Target, Delta-buthitoxin-Hj1a from the scorpion Hottentotta judaicus: EEVRDAYIAQPHNCVYHCFRDSYCNDLCIKHGAESGECKWFTSSGNACWCVKLPKSEPIKVPGKCH

Starting binder, an antibody Fv: VH: QVQLVQSGGGVVQPGRSLKLSCLASGYTFSDFKHNWVKQRPGRGLEWIGRINVYTGRLHYNQDFKDRFTISRDKSKNTLYLQMNSLRPEDTAVYYCARRVNGGLADWGQGTLVTVSS VL: DIQMTQSPSTLSASVGDRVTITCKASENINDALSWYQQKPGKAPKLLIYGASNLQTGVPSRFSGSGSGTDFTLTISSLQPDDFATYYCGQFYSDIGTFGQGTKVEVK

Folding the sequences together gives this model.
């Protein structure tokens, strides 16, 4: 029920890199978000951004991907 | 080859409406966000708005929100700009552009709209 | 809305000069800044994305740097083809914005 917008994370604080909005939207919905998009992240490229992602799902936090 | 081919411009009287088209080819249209950009003669670039073609989600520059509508037809690979209640200050070249890697990587050739009484 | 302020508005230079154009964002945009070149009668052309990444087909004399709010476009040795107007832009936020432009003209 509690949700927030964020870059959804894989294990070890890693984002899902992407190129296509369709990939991220499908991924975010699979994880319970309202929608998703492939959004510029950093010089390392784009990452999937989820809209209204459940707080039970891990998100990218400051720090390195391990 | 990525291409954006624009059409639908012309000379119209104030108060009239016009619908601009932007035909996309060479990539999967629904996988990317697309933008409209205005440039008045001798002036800088002005962002009008963006659509996520896959979801239909829209964002607008507040200056255009009340009179301009962005839409698309996924089956025709076409982006649209509906312009209503046109004014002389709407006289400009209008560009469509595809967003890739956070930038506007691919641009149409531009469509001139002239609003003259 | 994030305001993008370019400096200078106009720049006079000669072939061979090192040209530096700056862009300042009114709030932090990390590295989500892009640079565009436009010649009269033509559509803008993307030069740099993500502050420092050179778009395919753009000559290596173009480079970009910066993060946060302060960004720079550099042309290491100006060529005749480089006289044009340059814009910065950000499209990371919900409302995209361009800088006002910098015209690079013959000295």
């Amino acid at each position: 029920e509690e949700v927030r917008d964020a870059y959804i994370a894989q294990p070890h604080n890693c984002v899902y890199h992407c190129f296509r909005d369709s990939y991220c939207n499908d991924l975010c919905i699979k994880h319970g978000a309202e929608s998703g998009e492939c959004k510029w992240f950093t010089s390392s490229g784009n990452a999937c951004w989820c809209v209204k992602l459940p707080k039970s799902e891990p998100i990218k936090v400051p720090g390195k991907c391990h | 080859q990525v291409q954006l081919v624009q059409s639908g411009g012309g000379v119209v009287q104030p108060g009239r409406s016009l619908k601009l088209s932007c035909l996309a080819s060479g990539y999967t249209f629904s996988d990317f966000k697309h933008n409209w950009v205005k440039q008045r003669p001798g002036r800088g670039l002005e962002w009008i708005g963006r659509i996520n073609v896959y979801t239909g989600r829209l964002h607008y520059n507040q200056d255009f929100k009340d009179r301009f509508t962005i839409s698309r037809d996924k089956s025709k690979n076409t982006l649209y700009l509906q312009m209503n209640s046109l004014r002389p200050e709407d006289t400009a070249v209008y560009y469509c552009a595809r967003r890739v890697n956070g930038g506007l990587a691919d641009w149409g050739q531009g469509t001139l709209v002239t609003v003259s009484s | 809305d994030i305001q993008m302020t370019q400096s200078p508005s106009t720049l006079s230079a000669s072939v061979g000069d090192r040209v530096t154009i700056t862009c300042k964002a009114s709030e932090n945009i990390n590295d989500a800044l892009s640079w565009y070149q436009q010649k009269p009668g033509k559509a803008p052309k993307l030069l740099i994305y993500g502050a420092s990444n050179l778009q395919t087909g753009v000559p290596s004399r173009f480079s970009g740097s910066g993060s946060g709010t302060d960004f720079t476009l550099t042309i290491s040795s100006l060529q005749p083809d480089d006289f044009a107007t340059y814009y910065c832009g950000q499209f990371y936020s919900d409302i995209g914005t361009f800088g006002q432009g910098t015209k690079v003209e013959v000295k």

The site on the toxin takes in helix residues Asp21, Ser22 and Asn25, strand residues Ser35 to Trp40, Asn46, Trp49 and Val51, and loop residues Tyr7, Phe19, Arg20 and Phe41 to Ser43. Numbering runs sequentially along each chain, without an antibody scheme. All structures, and all verdicts on whether an edit helps, harms or maintains binding, are computed rather than measured. Each step is compared with the parent, the best design up to that point.

The first step puts aspartate in place of light-chain Asn30 and asparagine in place of light-chain Asp31, giving a poorer predicted binder. Position 30, previously without steady contact, now rests against the toxin's Thr42. Position 31 keeps its hydrogen bond to the toxin's Trp40 and shifts another from the backbone of Ser43 to that of Thr42. These small differences do not explain the decline, and the parent stays.

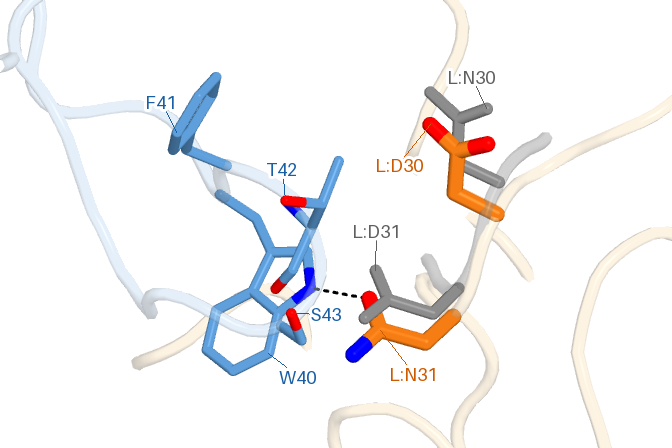
Light-chain Asp30 and Asn31 (orange) and the side chains they replace (gray), beside toxin Trp40, Thr42 and Ser43 (blue). In every panel, a dashed line is a polar contact in that particular model; the text counts only contacts that most of the models share.

With leucine in place of heavy-chain Tyr54, phenylalanine in place of heavy-chain Asn101 and phenylalanine in place of light-chain Gly50, the design is predicted to bind far worse. No reliable complex emerges. In the parent, the tyrosine hydrogen-bonds to the toxin's Asp26 and the asparagine to its Asn46, which neither new side chain can do. Two added rings might also crowd the toxin's Trp40.

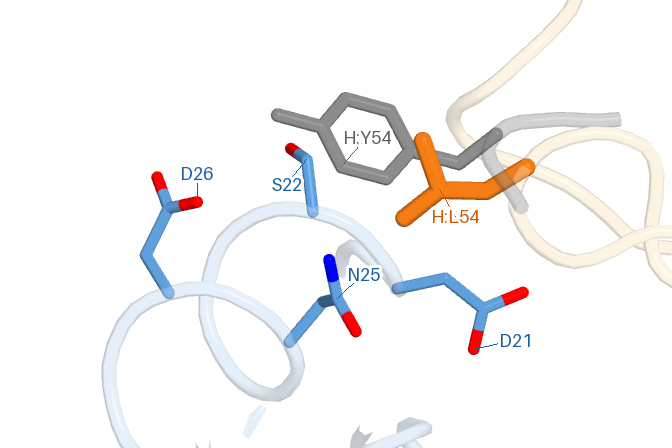
Leucine in place of heavy-chain Tyr54, with toxin Asp21, Ser22, Asn25 and Asp26.

Glutamate in place of heavy-chain Asp31, with threonine in place of light-chain Asn53, makes a poorer predicted binder. The aspartate forms a salt bridge with the toxin's Arg20 and hydrogen-bonds to Asp21 and Ser22. Glutamate still bonds to those two but loses the bridge, perhaps because its extra carbon misplaces the charge. The threonine gives up only faint contacts.

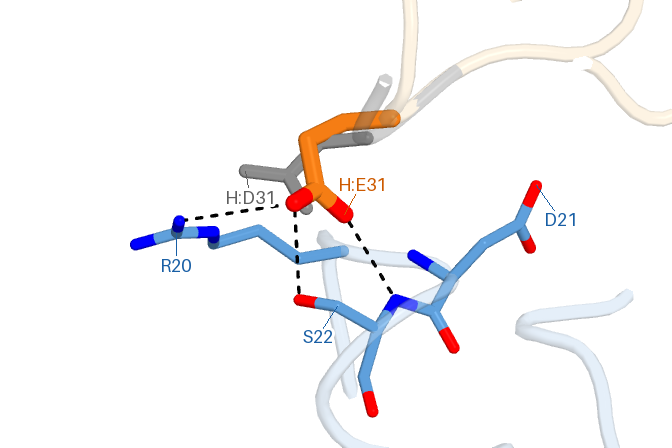
Glutamate in place of heavy-chain Asp31, with toxin Arg20, Asp21 and Ser22.

Next come aspartate in place of heavy-chain Thr28 and proline in place of heavy-chain Val100, and the result is predicted to bind better. The threonine only grazes the toxin's Arg20, whereas aspartate gives it a second salt bridge. Proline drops the valine's contact with the toxin's Phe19 but bonds through its backbone to Asn46, and may stiffen its loop. Heavy-chain Asn101 loses its packing against the toxin's Trp40. Either edit could supply the gain, and both enter the parent.

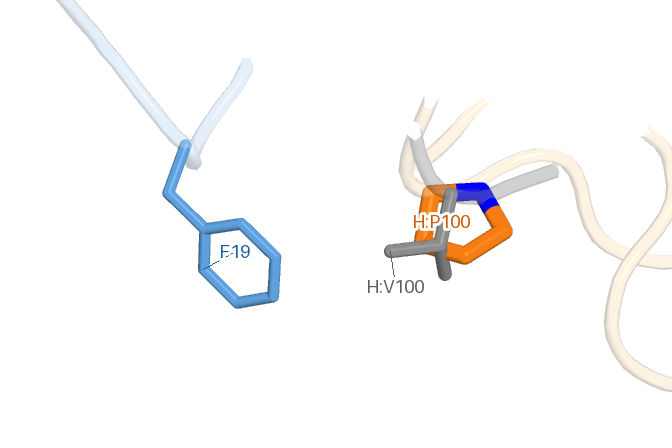
Proline in place of heavy-chain Val100, with toxin Phe19.

Tryptophan in place of heavy-chain Asp31 and threonine in place of heavy-chain Arg57 yield a much poorer predicted binder, with no dependable docked structure. Each removes a charge that is paired in the parent, the aspartate with the toxin's Arg20 and the arginine with its Glu34. A bulky indole also seems ill suited to the aspartate's close polar contacts.

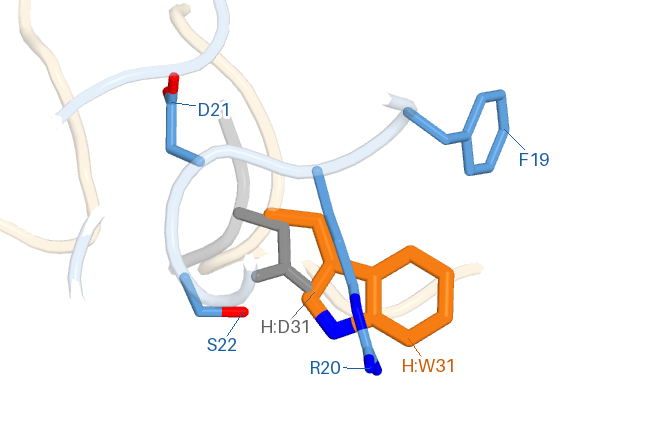
Tryptophan in place of heavy-chain Asp31, with toxin Phe19 to Ser22.

A step with histidine in place of heavy-chain Gly102 and lysine in place of light-chain Tyr49 is predicted to bind far worse. Its placement on the toxin is uncertain. The parent's tyrosine, a framework residue, lies against the toxin's Trp40, and the glycine skims the same ring. Exchanging an aromatic face for a flexible, charged side chain plausibly weakens that packing.

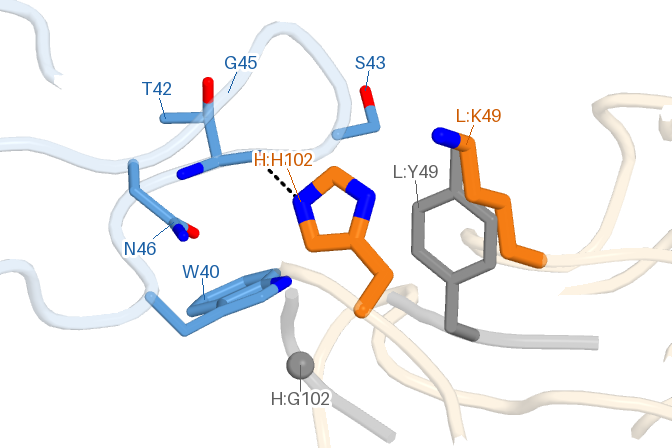
Heavy-chain His102 and light-chain Lys49, with toxin Trp40, Ser43 and Asn46.

Leucine in place of heavy-chain Tyr54, this time with tryptophan in place of light-chain Tyr92, gives a better predicted binder. Leucine forfeits the hydrogen bond to the toxin's Asp26 but covers Asp21 as well as Ser22 and Asn25. At light-chain position 92, a faint touch on the toxin's Lys39 gives way to packing against Trp40, probably helped by the larger ring. Both edits are carried forward. Leucine is evidently tolerable here, so it is unlikely to explain the second step alone.

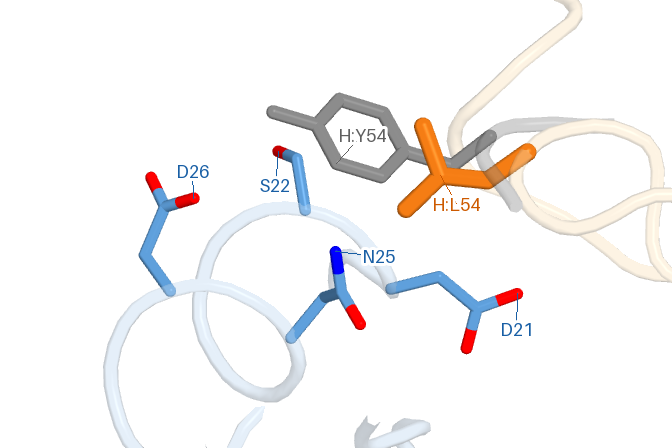
Leucine in place of heavy-chain Tyr54, beside toxin Asp21, Ser22, Asn25 and Asp26.

Three heavy-chain edits follow: glycine in place of Ser30, tyrosine in place of Asp31 and isoleucine in place of Leu54. The design is a far poorer predicted binder and has no trustworthy bound arrangement. Losing the aspartate's salt bridge and hydrogen bonds is the likeliest cause, since the serine hardly reaches the toxin and isoleucine resembles leucine.

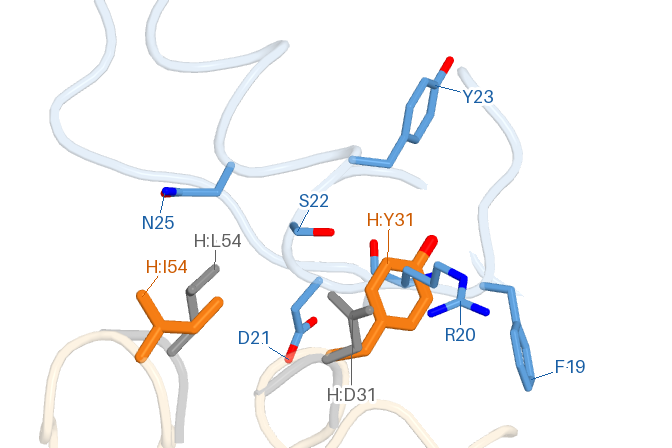
Heavy-chain Tyr31 and Ile54 laid onto the parent's pose, with toxin Arg20, Asp21, Ser22 and Asn25.

With aspartate in place of heavy-chain Asn52 and asparagine in place of light-chain Gly50, the Fv is predicted to bind worse. The new asparagine hydrogen-bonds to the toxin's Trp40 and the backbone of Ser43, but the aspartate brings a negative charge close to its Glu37. Heavy-chain Lys33 stops packing against the toxin's Asp21 and Glu37, and heavy-chain Pro100 loses its bond. Repulsion may outweigh the added contacts.

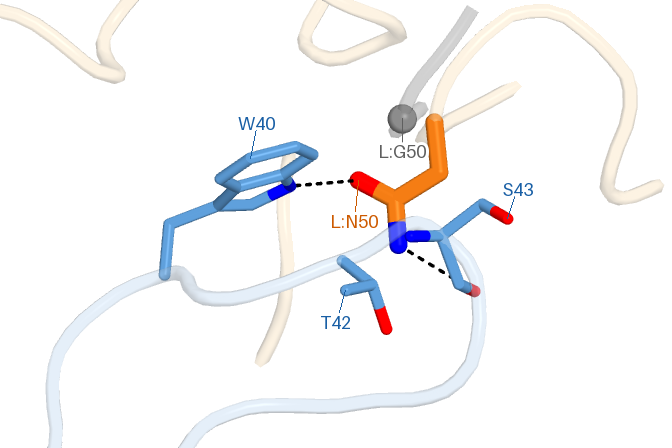
Asparagine in place of light-chain Gly50, with toxin Trp40, Thr42 and Ser43.

The heavy chain then takes valine in place of Asn52, tyrosine in place of Leu54 and glutamate in place of Arg99, making a better predicted binder. Valine packs against the toxin's Asp21 and Glu37, which asparagine only brushes, and may fill that space without adding repulsion. Tyrosine lies on the toxin's Ser22 and Asn25, while position 99 has no steady contact either way. Heavy-chain Arg57 moves its salt bridge from the toxin's Glu34 to Glu37, which heavy-chain Lys33 no longer bridges, and heavy-chain Asn101 returns to the toxin's Trp40. All three edits join the parent, their separate effects unknown.

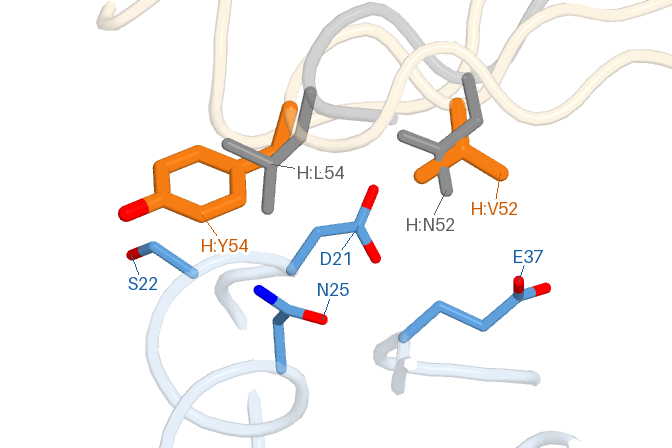
Heavy-chain Val52 and Tyr54, with toxin Asp21, Ser22, Asn25 and Glu37.

Asparagine in place of heavy-chain Asp31, together with aspartate in place of light-chain Gly50, is predicted to bind much worse. Asparagine keeps the aspartate's shape and much of its hydrogen bonding, but cannot form the salt bridge to the toxin's Arg20. The new aspartate bonds to the toxin's Trp40, while light-chain Asp31 and heavy-chain Asn101 lose contacts with that ring. Both the missing charge and this rearrangement could contribute.

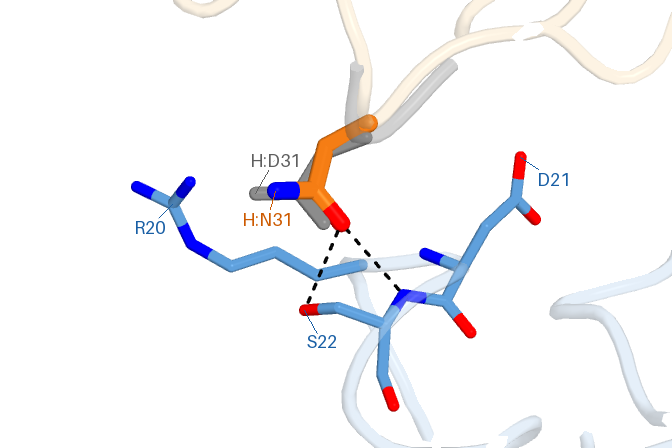
Asparagine in place of heavy-chain Asp31, with toxin Arg20, Asp21 and Ser22.

Serine in place of heavy-chain Tyr54, leucine in place of light-chain Gly50 and lysine in place of light-chain Asn53 produce a far poorer predicted binder. Serine seems too small to cover the toxin's helix as tyrosine does, and heavy-chain Asp28 loses its salt bridge. Leucine makes no firmer contact than glycine, and the lysine's new bond to the backbone of the toxin's Ser43 apparently cannot compensate.

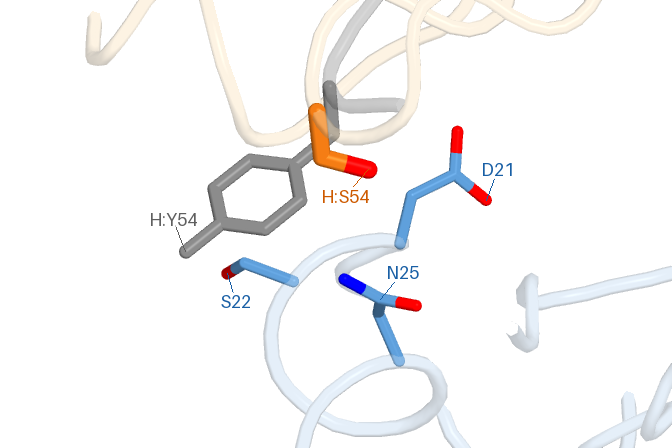
Serine in place of heavy-chain Tyr54, with toxin Asp21, Ser22 and Asn25.

The design with serine in place of heavy-chain Thr55, arginine in place of heavy-chain Gly102 and tyrosine in place of light-chain Asp31 is predicted to bind far worse. Serine loosens the threonine's contact with the toxin's Asn25, and arginine finds no steady partner. Tyrosine rests on the toxin's Trp40 and Ser43 without the aspartate's hydrogen bonds to them, suggesting that packing is a poor substitute there.

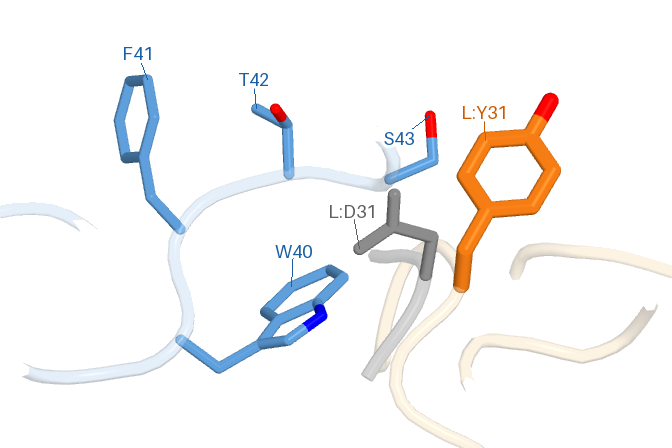
Tyrosine in place of light-chain Asp31, with toxin Trp40 to Ser43.

Tyrosine in place of light-chain Asp31 recurs, now with arginine in place of heavy-chain Lys33 and valine in place of heavy-chain Asn101, and this is a poorer predicted binder. The tyrosine again lacks the aspartate's hydrogen bonds. Arginine bridges to the toxin's Glu37 but gives up the lysine's links to Asp21 and the Cys38 backbone. Valine still meets the toxin's Trp40 but cannot bond to Asn46. The polar losses may add up.

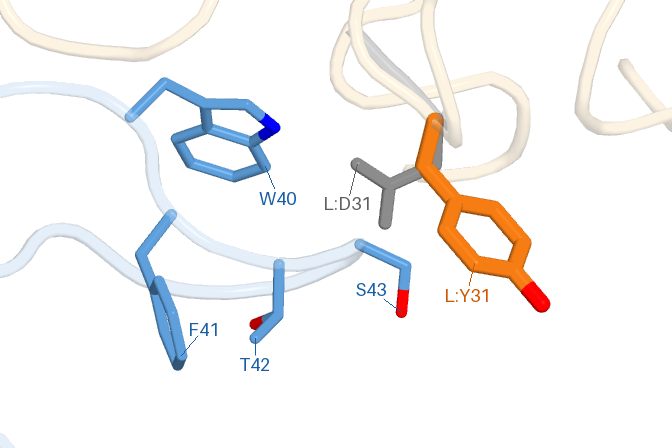
Light-chain Tyr31 replacing aspartate, beside toxin Trp40, Thr42 and Ser43.

Lysine in place of heavy-chain Arg57 and aspartate in place of heavy-chain Gly102 leave predicted binding about level. Lysine reproduces the arginine's salt bridge with the toxin's Glu37 and its contact with Val51, so either positive side chain appears to serve. Aspartate settles against the toxin's Trp40, while heavy-chain Asn101 loses its hydrogen bond. The parent is retained.

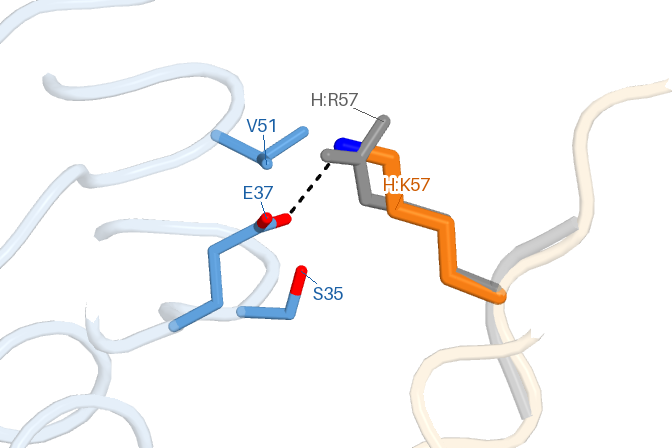
Lysine in place of heavy-chain Arg57, with toxin Ser35, Glu37 and Val51.

With isoleucine in place of heavy-chain Leu58, arginine in place of heavy-chain Asn101 and tyrosine in place of light-chain Trp92, the design is predicted to bind about as well as the parent, which stays. Position 58 makes no steady contact, and arginine keeps the packing against the toxin's Trp40 without the bond to Asn46. In this parent the tryptophan spans the toxin's Tyr7, Lys39, Trp40 and Trp49, whereas tyrosine holds only the first two. The contacts leave it unclear why these losses cost so little.

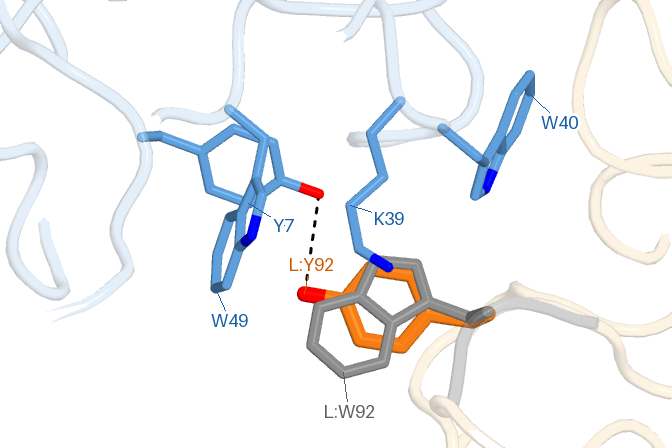
Tyrosine in place of light-chain Trp92, with toxin Tyr7, Lys39, Trp40 and Trp49.

Arginine in place of heavy-chain Val52 and tyrosine in place of heavy-chain Thr55 make a much poorer predicted binder. Arginine gains a salt bridge with the toxin's Glu37 but loses the valine's contact with Asp21. Tyrosine lies on the toxin's Ser35 instead of Asn25, and heavy-chain Arg57 leaves the toxin's Val51. The larger side chains may disturb the loop's fit more than a charge pair can repay.

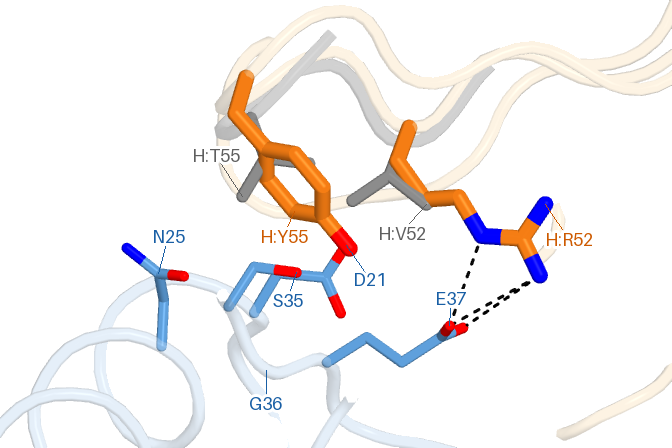
Heavy-chain Arg52 and Tyr55, with toxin Asp21, Asn25, Ser35 and Glu37.

The best design overall comes from the tenth step and is predicted to bind far better than the start, with a confidently modelled interface. It differs from the start by heavy-chain Asp28, Val52, Glu99 and Pro100 and light-chain Trp92.

Final sequence: VH: QVQLVQSGGGVVQPGRSLKLSCLASGYDFSDFKHNWVKQRPGRGLEWIGRIVVYTGRLHYNQDFKDRFTISRDKSKNTLYLQMNSLRPEDTAVYYCAREPNGGLADWGQGTLVTVSS VL: DIQMTQSPSTLSASVGDRVTITCKASENINDALSWYQQKPGKAPKLLIYGASNLQTGVPSRFSGSGSGTDFTLTISSLQPDDFATYYCGQFWSDIGTFGQGTKVEVK

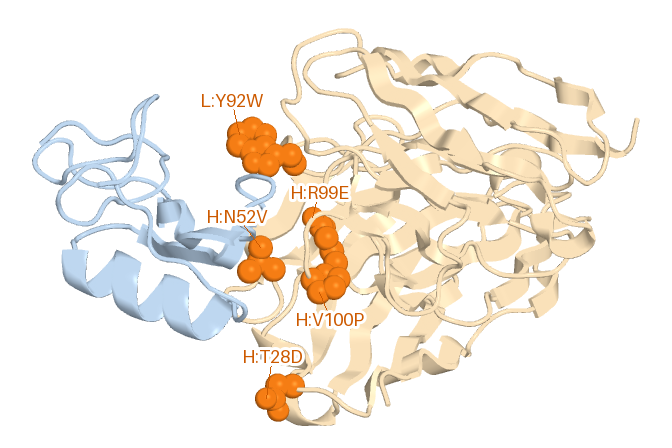
The final complex, with the toxin pale blue, the Fv pale orange and the side chains that differ from the start as orange spheres.

Because edits always come in groups, preferences at single positions are inferences. Around the toxin's Arg20 and the start of its helix, the predictions favor short acidic side chains at heavy-chain 28 and 31. Every design replacing heavy-chain Asp31 fares worse, even with glutamate or asparagine. For the toxin's Asp21 and Glu37, they favor lysine at heavy-chain 33, arginine or lysine at 57, and a compact, uncharged valine at 52. The helix face suits tyrosine or leucine at heavy-chain 54, with threonine at 55.

Around the toxin's Trp40, the predictions favor aromatic side chains at light-chain 49 and 92 and a hydrogen-bonding aspartate at light-chain 31. Heavy-chain Pro100 and Asn101 reach the toxin's Asn46, although the asparagine's bond appears dispensable. They argue against replacing light-chain Gly50, putting histidine or arginine at heavy-chain 102, or placing either charge at heavy-chain 52. On this surface, a new contact often fails to improve predicted binding when existing ones are displaced.